User: The target is the bacterial UPF0102 protein H6739_17120.

Target sequence: MPSARRRAAYRAGLDAEERVAEHLEAAGWRIIARRWRGGRGELDLIARDGSRLRFVEVKLRQPGDPVGLECVSGHKLRRLRSAAEAFLMGYDGPLREACLMVALVEPGPDGVAIHLLDDPD

Starting nanobody, numbered sequentially: DVQLVESGGGSVQAGGSLRLSCAASGRTDSILFMAWFRQAPGKEREFVVAIRRSDGETSYADSVKGRFTISVDNAKDTVYLQMNSLKPEDTAVYYCAALVYHPRSNRMRLYWGLGTQVTVSS

The predicted pose of the binder on its target:
């Protein structure tokens, strides 16, 4: 049985995912999949805007920790890419480009702050 | 960028076979998978088959399973589509596509060939 601490961490991750989904939807993206599994990996969110896709990993940060791209290891990035490949091999919607990205969620007293990393657009 | 050149299209009687080729050139070392799509007159472009470059895993549309086989020659950056037991409903322009990963921007882009016509007569 998972401990109470492990269950609370799982719930916090689900809340963070929902806040990121809301953030993306407010920016005009449509969420087309959640917690999608394939290619020996899992994608937290998949969002679409026309012919563009975003494959989003949601990462919960503690307040005061340094911001940085080191929050995702090279091994994790390879697993995320493999899952994105698997999704795209079965995808027949419009596609010009897709992007892997990380959404950092920082909880605080007034809600959450969301920082999108590796979105050059 | 990646350039894709298809060949091998043509006309054949129902029940016959054709073999399509697609040669990739340019920055081919970042290709994640190669695929074939087709577009029949008056219809939307549809997925036919894909092959993942890293391990050779394939994905086929149900309408072509057991009749079509994709293979790859990684040394030549070329993918082949062997089409057997062809039916009039396989008549379409066949397009080669490649999904390319750009690690600096974390982007994946889909590149297309110009297409090759396949016509299957009854």
């Amino acid at each position: 049985m998972p401990s109470a601490r492990r269950r609370a961490a799982y719930r916090a991750g689900l809340d963070a995912e929902e806040r990121v989904a809301e953030h993306l939807e407010a920016a005009g993206w449509r969420i087309i999949a959640r917690r999608w599994r394939g290619g020996r990996g899992e994608l937290d969110l998949i969002a679409r805007d026309g012919s563009r896709l975003r494959f989003v990993e949601v990462k919960l940060r503690q307040p005061g920790d340094p911001v940085g791209l080191e929050c995702v290891s090279g091994h994790k990035l390879r697993r995320l890419r493999s899952a994105a490949e698997a999704f795209l091999m079965g995808y027949d919607g419009p596609l010009r480009e897709a992007c892997l990205m990380v959404a950092l969620v920082e909880p605080g007293p007034d809600g959450v702050a969301i920082h999108l990393l590796d979105d050059p657009d | 960028d990646v350039q894709l050149v298809e060949s091998g299209g043509g006309s054949v009687q129902a029940g016959g076979s054709l073999r399509l080729s697609c040669a990739a050139s340019g920055r081919t070392d970042s290709i994640l998978f190669m695929a074939w799509f087709r577009q029949a007159p008056g219809k939307e472009r549809e997925f036919v088959v894909a092959i993942r470059r890293s391990d050779g895993e394939t994905s086929y549309a149900d309408s072509v399973k057991g009749r079509f086989t994709i293979s790859v020659d990684n040394a030549k950056d070329t993918v082949y589509l062997q089409m057997n037991s062809l039916k009039p409903e396989d008549t379409a322009v066949y397009y080669c596509a490649a999904l390319v990963y750009h690690p600096r921007s974390n982007r994946m882009r889909l590149y297309w060939g110009l297409g090759t016509q396949v016509t299957v007569s009854s």

The structures here are computed rather than measured, so every effect on binding is a prediction.

Binder Ile51, in CDR2, only grazes target Met89. Determine whether predicted binding rises after Ile51Leu.

Reply: No, it stays about flat. Leu51 makes no lasting contact, so this position probably contributes little. The starting design remains the reference, the best design so far.

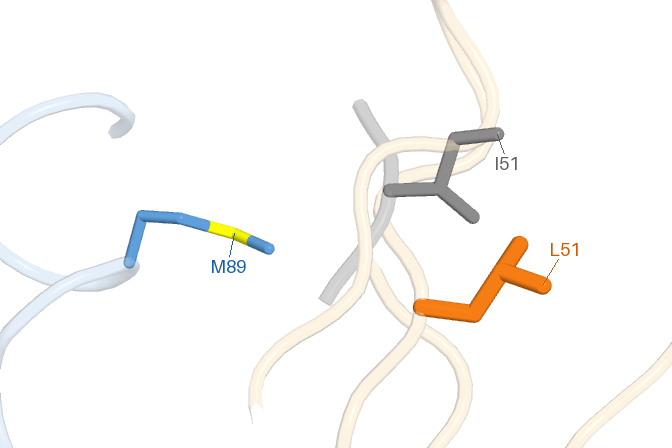
Ile51Leu near target Met89, with the old side chain gray, the new one orange and target residues blue. These views use one predicted model apiece and draw its polar contacts as dashes; the description keeps to bonds found in a majority of the models.

User: In CDR3, Asn106 packs against target Leu100 and shares a backbone hydrogen bond with it. How does Asn106Ser look for binding?

Reply: Poor; predicted binding deteriorates, and the substitution is dropped. The mutant cannot be placed reliably on the target. Serine has the same backbone bonding groups, so the cause is unclear.

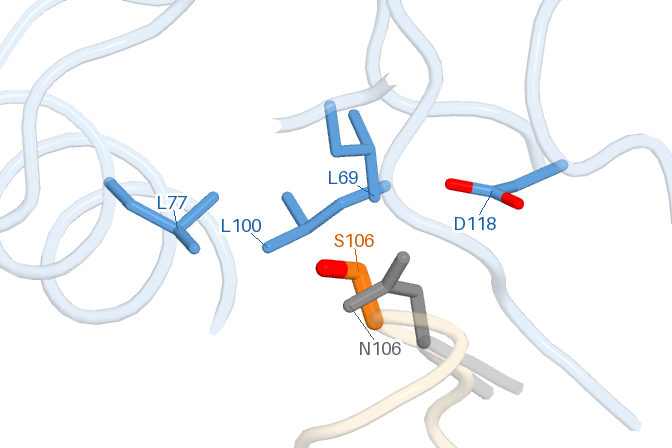
Asn106Ser with target Leu69, Leu77, Leu100 and Asp118.

User: Phe33, in CDR1, rests on target Leu88 and Met89. Does the Phe33Trp mutant enhance binding?

Reply: No, it reduces predicted binding, and the mutant's placement is uncertain. The larger indole ring may not fit against this helix. Phe33 stays.

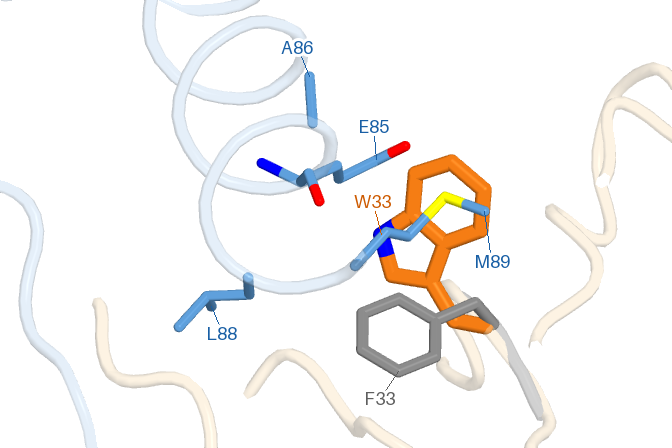
Phe33Trp overlaid on the reference pose, with target Glu85, Ala86, Leu88 and Met89.

User: Arg52, in CDR2, lies against target Met89. Determine whether binding rises after Arg52Phe.

Reply: No, it is predicted to fall, and no dependable pose emerges. A flexible, positive side chain may suit this spot near target Glu85 better than a rigid, neutral ring. Arg52 stays.

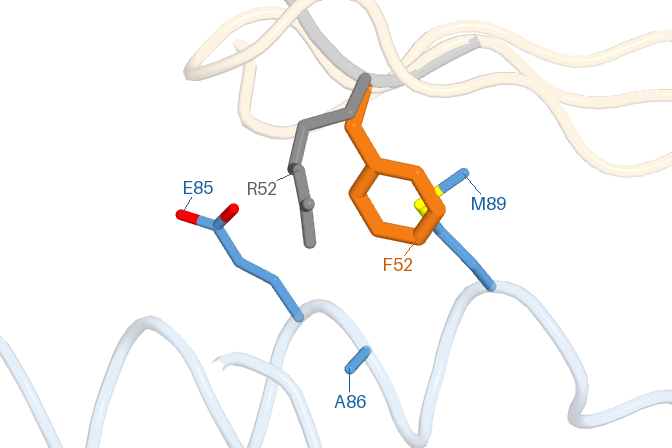
Arg52Phe overlaid on the reference pose, with target Glu85, Ala86 and Met89.

User: Leu99, in CDR3, contacts target Leu88. How does Leu99Tyr look?

Reply: Poor; modelled binding deteriorates, so Leu99 stays. The mutant has no trustworthy pose, but tyrosine is plausibly too bulky or polar beside the target's leucines.

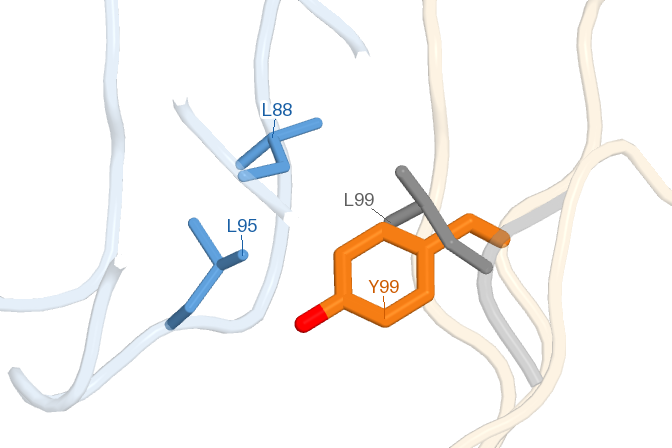
Leu99Tyr with target Leu88 and Leu95.

User: Leu110, also in CDR3, touches target Leu95 and forms a backbone hydrogen bond with Arg96. Does Leu110Ala enhance binding?

Reply: Yes, it greatly enhances predicted binding, and this mutant becomes the reference. Ala110 keeps the hydrogen bond and now sits against Arg96. Neighboring contacts shift: binder Leu99 moves from target Leu88 to Leu95, and binder Met108 leaves target Phe55. A smaller side chain may let the loop settle better along the target's backbone.

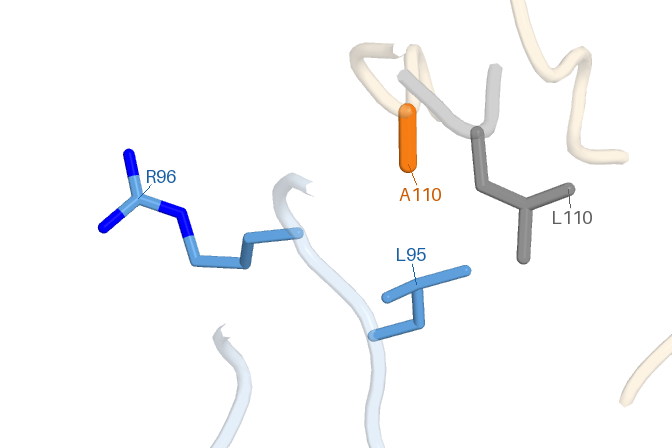
Leu110Ala with target Leu95 and Arg96.

User: Leu32, in CDR1, leans on target Glu85. Determine whether binding rises after Leu32Ser.

Reply: Yes, it rises in the prediction, and Ser32 joins the reference. Its hydroxyl hydrogen-bonds to Glu85, probably suiting the carboxylate better than a hydrocarbon does. Framework Phe47 also gains contacts with target Met89, Gly90 and Asp92, although a few packing contacts elsewhere disappear.

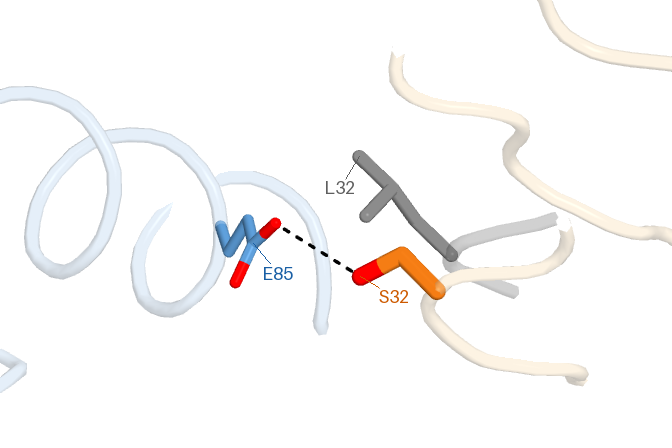
Leu32Ser with target Glu85.

User: In CDR3, Tyr101 touches target Arg81, while Arg109 skims Arg96 and Glu97. Met108 contacts target Ala84, Ala98 and Leu100, with a backbone hydrogen bond to Ala98. How do Tyr101Phe, Met108Phe and Arg109Asp look together?

Reply: Promising: predicted binding improves, and all three enter the reference. Phe101 still touches Arg81, and Asp109 remains peripheral. Phe108 keeps Ala84 and both interactions with Ala98, while trading Leu100 for Glu85 and Leu88. Its ring may fill the largely nonpolar space between helix and strand better, but no substitution can be credited individually.

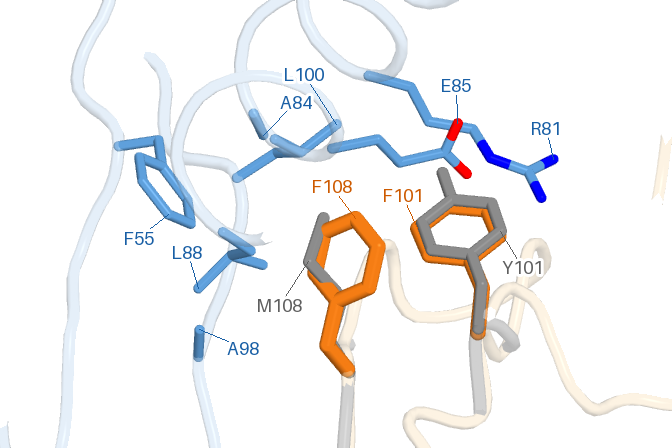
Met108Phe and Tyr101Phe with target Phe55, Arg81, Ala84, Glu85, Leu88, Ala98 and Leu100.

User: Ile51 brushes target Met89, Ser59 packs against it and hydrogen-bonds to its backbone, and Phe101 rests on target Arg81. Does combining Ile51Tyr, Ser59Thr and Phe101Gly enhance binding?

Reply: No, it sharply reduces predicted binding, and none is kept. Tyr51 and Gly101 make no stable contact, and Thr59 loses the hydrogen bond. Binder Ser32 and Phe47 also lose their bonds to target Glu85 and Asp92. Removing a ring and loosening CDR3 with glycine could be costly, but the three effects cannot be separated.

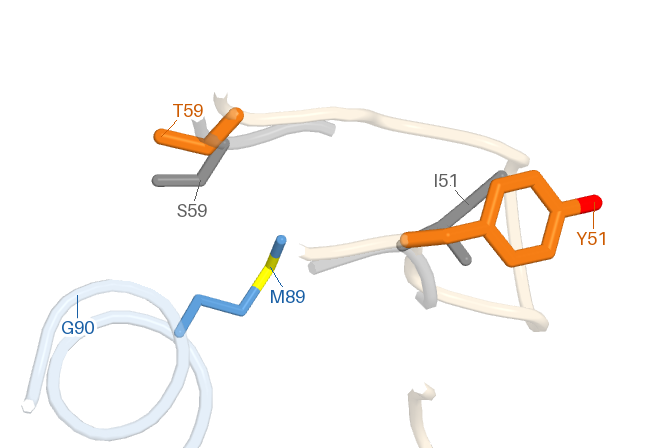
Ser59Thr and Ile51Tyr with target Met89 and Gly90.

User: In the current reference, Leu99 is back against target Leu88. Determine whether binding rises after Leu99Val.

Reply: Yes, computed binding rises, and Val99 is carried forward. It only brushes target Leu95, so added contact doesn't explain the gain. Together with the tyrosine result, this suggests that a compact side chain leaves the loop more room to fit.

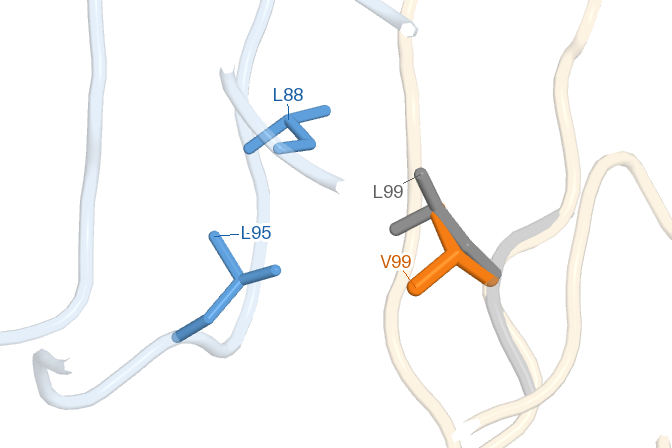
Leu99Val with target Leu88 and Leu95.

User: Phe108 nestles among target Ala84, Glu85, Leu88 and Ala98, bonding to Ala98 through its backbone. How does Phe108Tyr look?

Reply: Unremarkable, with predicted binding about unchanged, so Phe108 stays. Tyr108 keeps most of those contacts, exchanges Glu85 for Phe55 and hydrogen-bonds to the backbone of target Arg81. Binder Pro103 and Asn106 also bond to Arg81. The cost of taking polar groups out of water may cancel these gains.

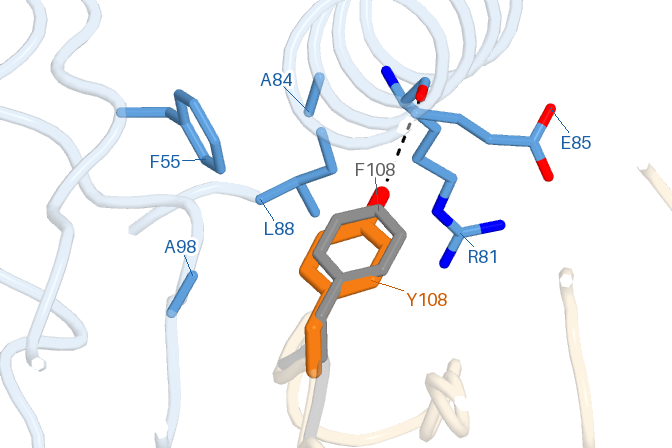
Phe108Tyr with target Phe55, Arg81, Ala84, Glu85, Leu88 and Ala98.

User: Glu57, in CDR2, grazes target Met89, and Asn106 pairs with Leu100. Ala110 touches target Leu95 and Arg96, with its backbone bond to Arg96. Does a mutant with Glu57Leu, Asn106Ser and Ala110Trp enhance binding?

Reply: No, it reduces modelled binding, and the reference stands. Leu57 packs against Met89, and Ser106 preserves the Leu100 contacts. Trp110 reaches target Leu88, Leu95 and Ala98 but loses the Arg96 bond, while framework Trp112 loses its bond to Leu95. Bulk at 110 may pry the backbones apart. However, Asn106Ser fares worse alone in the starting design and could contribute here.

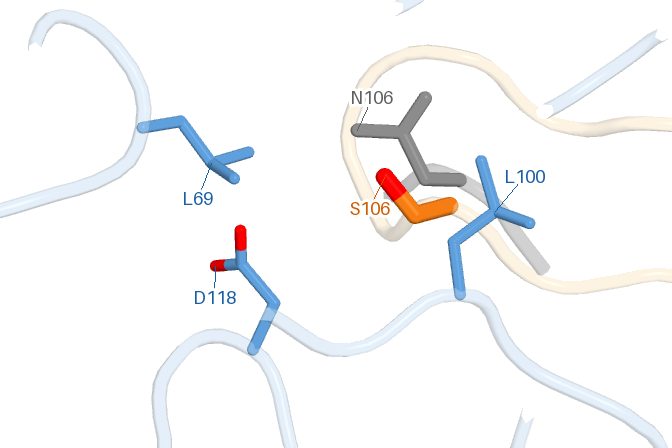
Asn106Ser with target Leu69, Leu100 and Asp118.

User: Asp29, in CDR1, has no persistent contact with the target. Determine whether binding rises after Asp29Ser.

Reply: No, it stays roughly flat in the prediction. Ser29 makes no lasting contact either, which likely explains the indifference. Asp29 stays.

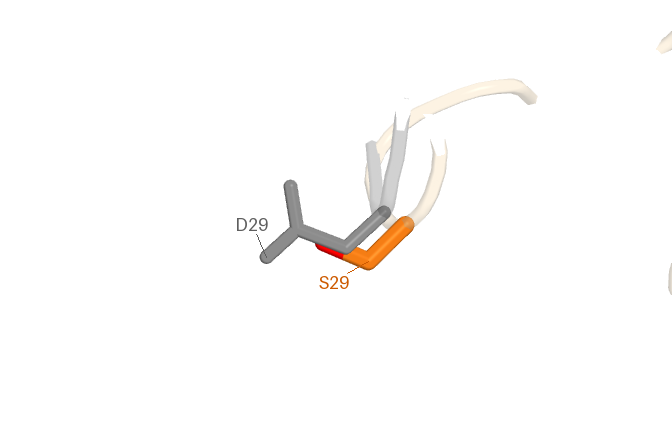
Asp29Ser, with no target residue close enough to draw.

User: Ser59, in CDR2, hydrogen-bonds to the backbone of target Met89. How does Ser59Phe look?

Reply: Unremarkable; expected binding is about the same, and Ser59 stays. Phe59 gives up the hydrogen bond and lies against target Gly90, so the new packing may offset the loss.

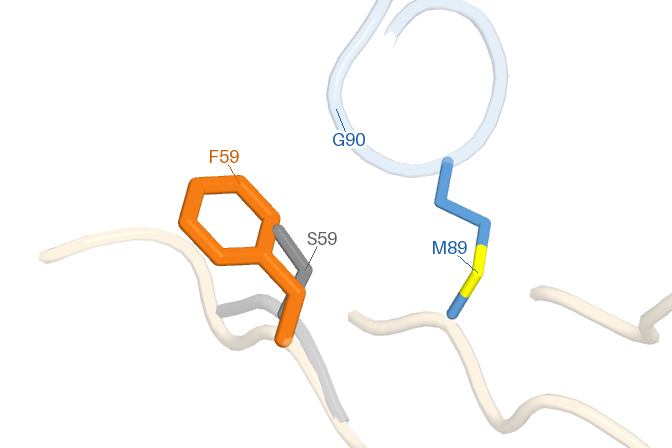
Ser59Phe with target Met89 and Gly90.

User: Ala50 and Arg52 both touch target Met89, and Arg52 now forms a salt bridge with Glu85. Ala110 sits against target Leu95 and Arg96. Do Ala50Val, Arg52Asp and Ala110Glu together enhance binding?

Reply: No, they greatly reduce predicted binding, leaving no reliable pose, and all are dropped. Asp52 would put a negative charge near Glu85, while Val50 and Glu110 add bulk where alanine fits. Any of these could be responsible.

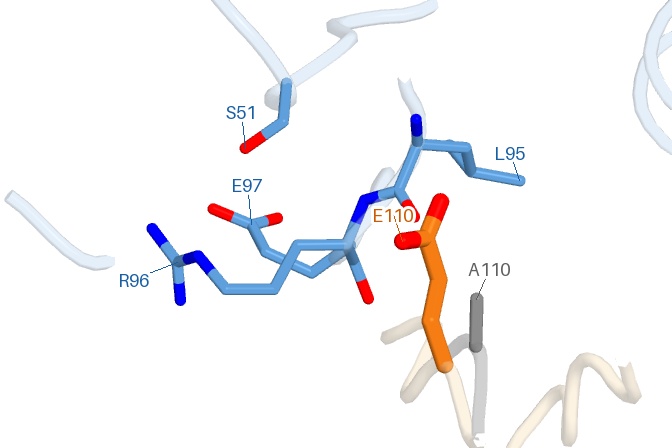
Ala110Glu overlaid on the reference pose, with target Ser51, Leu95, Arg96 and Glu97.

User: Which design is best overall?

Reply: The reference carrying Leu32Ser, Leu99Val, Tyr101Phe, Met108Phe, Arg109Asp and Leu110Ala. Its predicted binding is far better than the starting design's, and its interface is modelled with confidence.

Final sequence: DVQLVESGGGSVQAGGSLRLSCAASGRTDSISFMAWFRQAPGKEREFVVAIRRSDGETSYADSVKGRFTISVDNAKDTVYLQMNSLKPEDTAVYYCAAVVFHPRSNRFDAYWGLGTQVTVSS

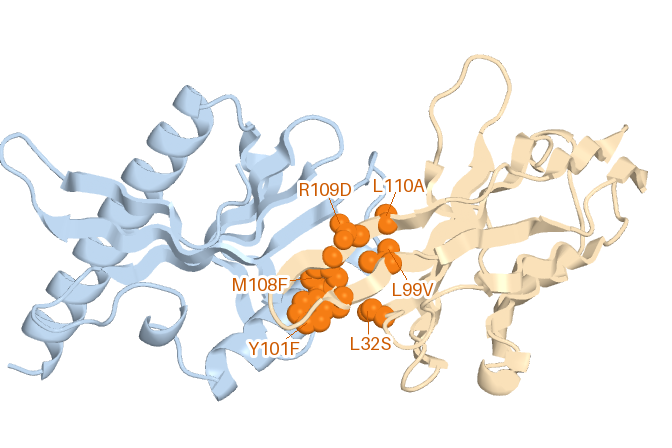
The final complex, with the target pale blue, the binder pale orange and side chains that differ from the start as orange spheres.

User: What does this target want from a binder?

Reply: The predictions favor a CDR3 that runs along the target's backbone, with binder residues 106, 108 and 110 hydrogen-bonded to target Leu100, Ala98 and Arg96. They favor compact side chains at 99 and 110, and accept phenylalanine or tyrosine at 108, between helix and strand. The best design also keeps Asn106, sets Phe101 against target Arg81 and pairs Arg107 with target Glu97.

On the helix, binder Phe33 covers target Leu88 and Met89, with Phe47 and Ala50 also surrounding Met89. Target Glu85 appears to prefer polar partners, namely a hydroxyl at 32 and a positive charge at 52.

The predictions argue against larger rings at 33 and 99, phenylalanine at 52 and serine at 106. Bulk at 110, an acid at 52 and glycine at 101 are also suspect, though they appear only in combinations. The single substitutions at 29, 51 and 59 make little predicted difference.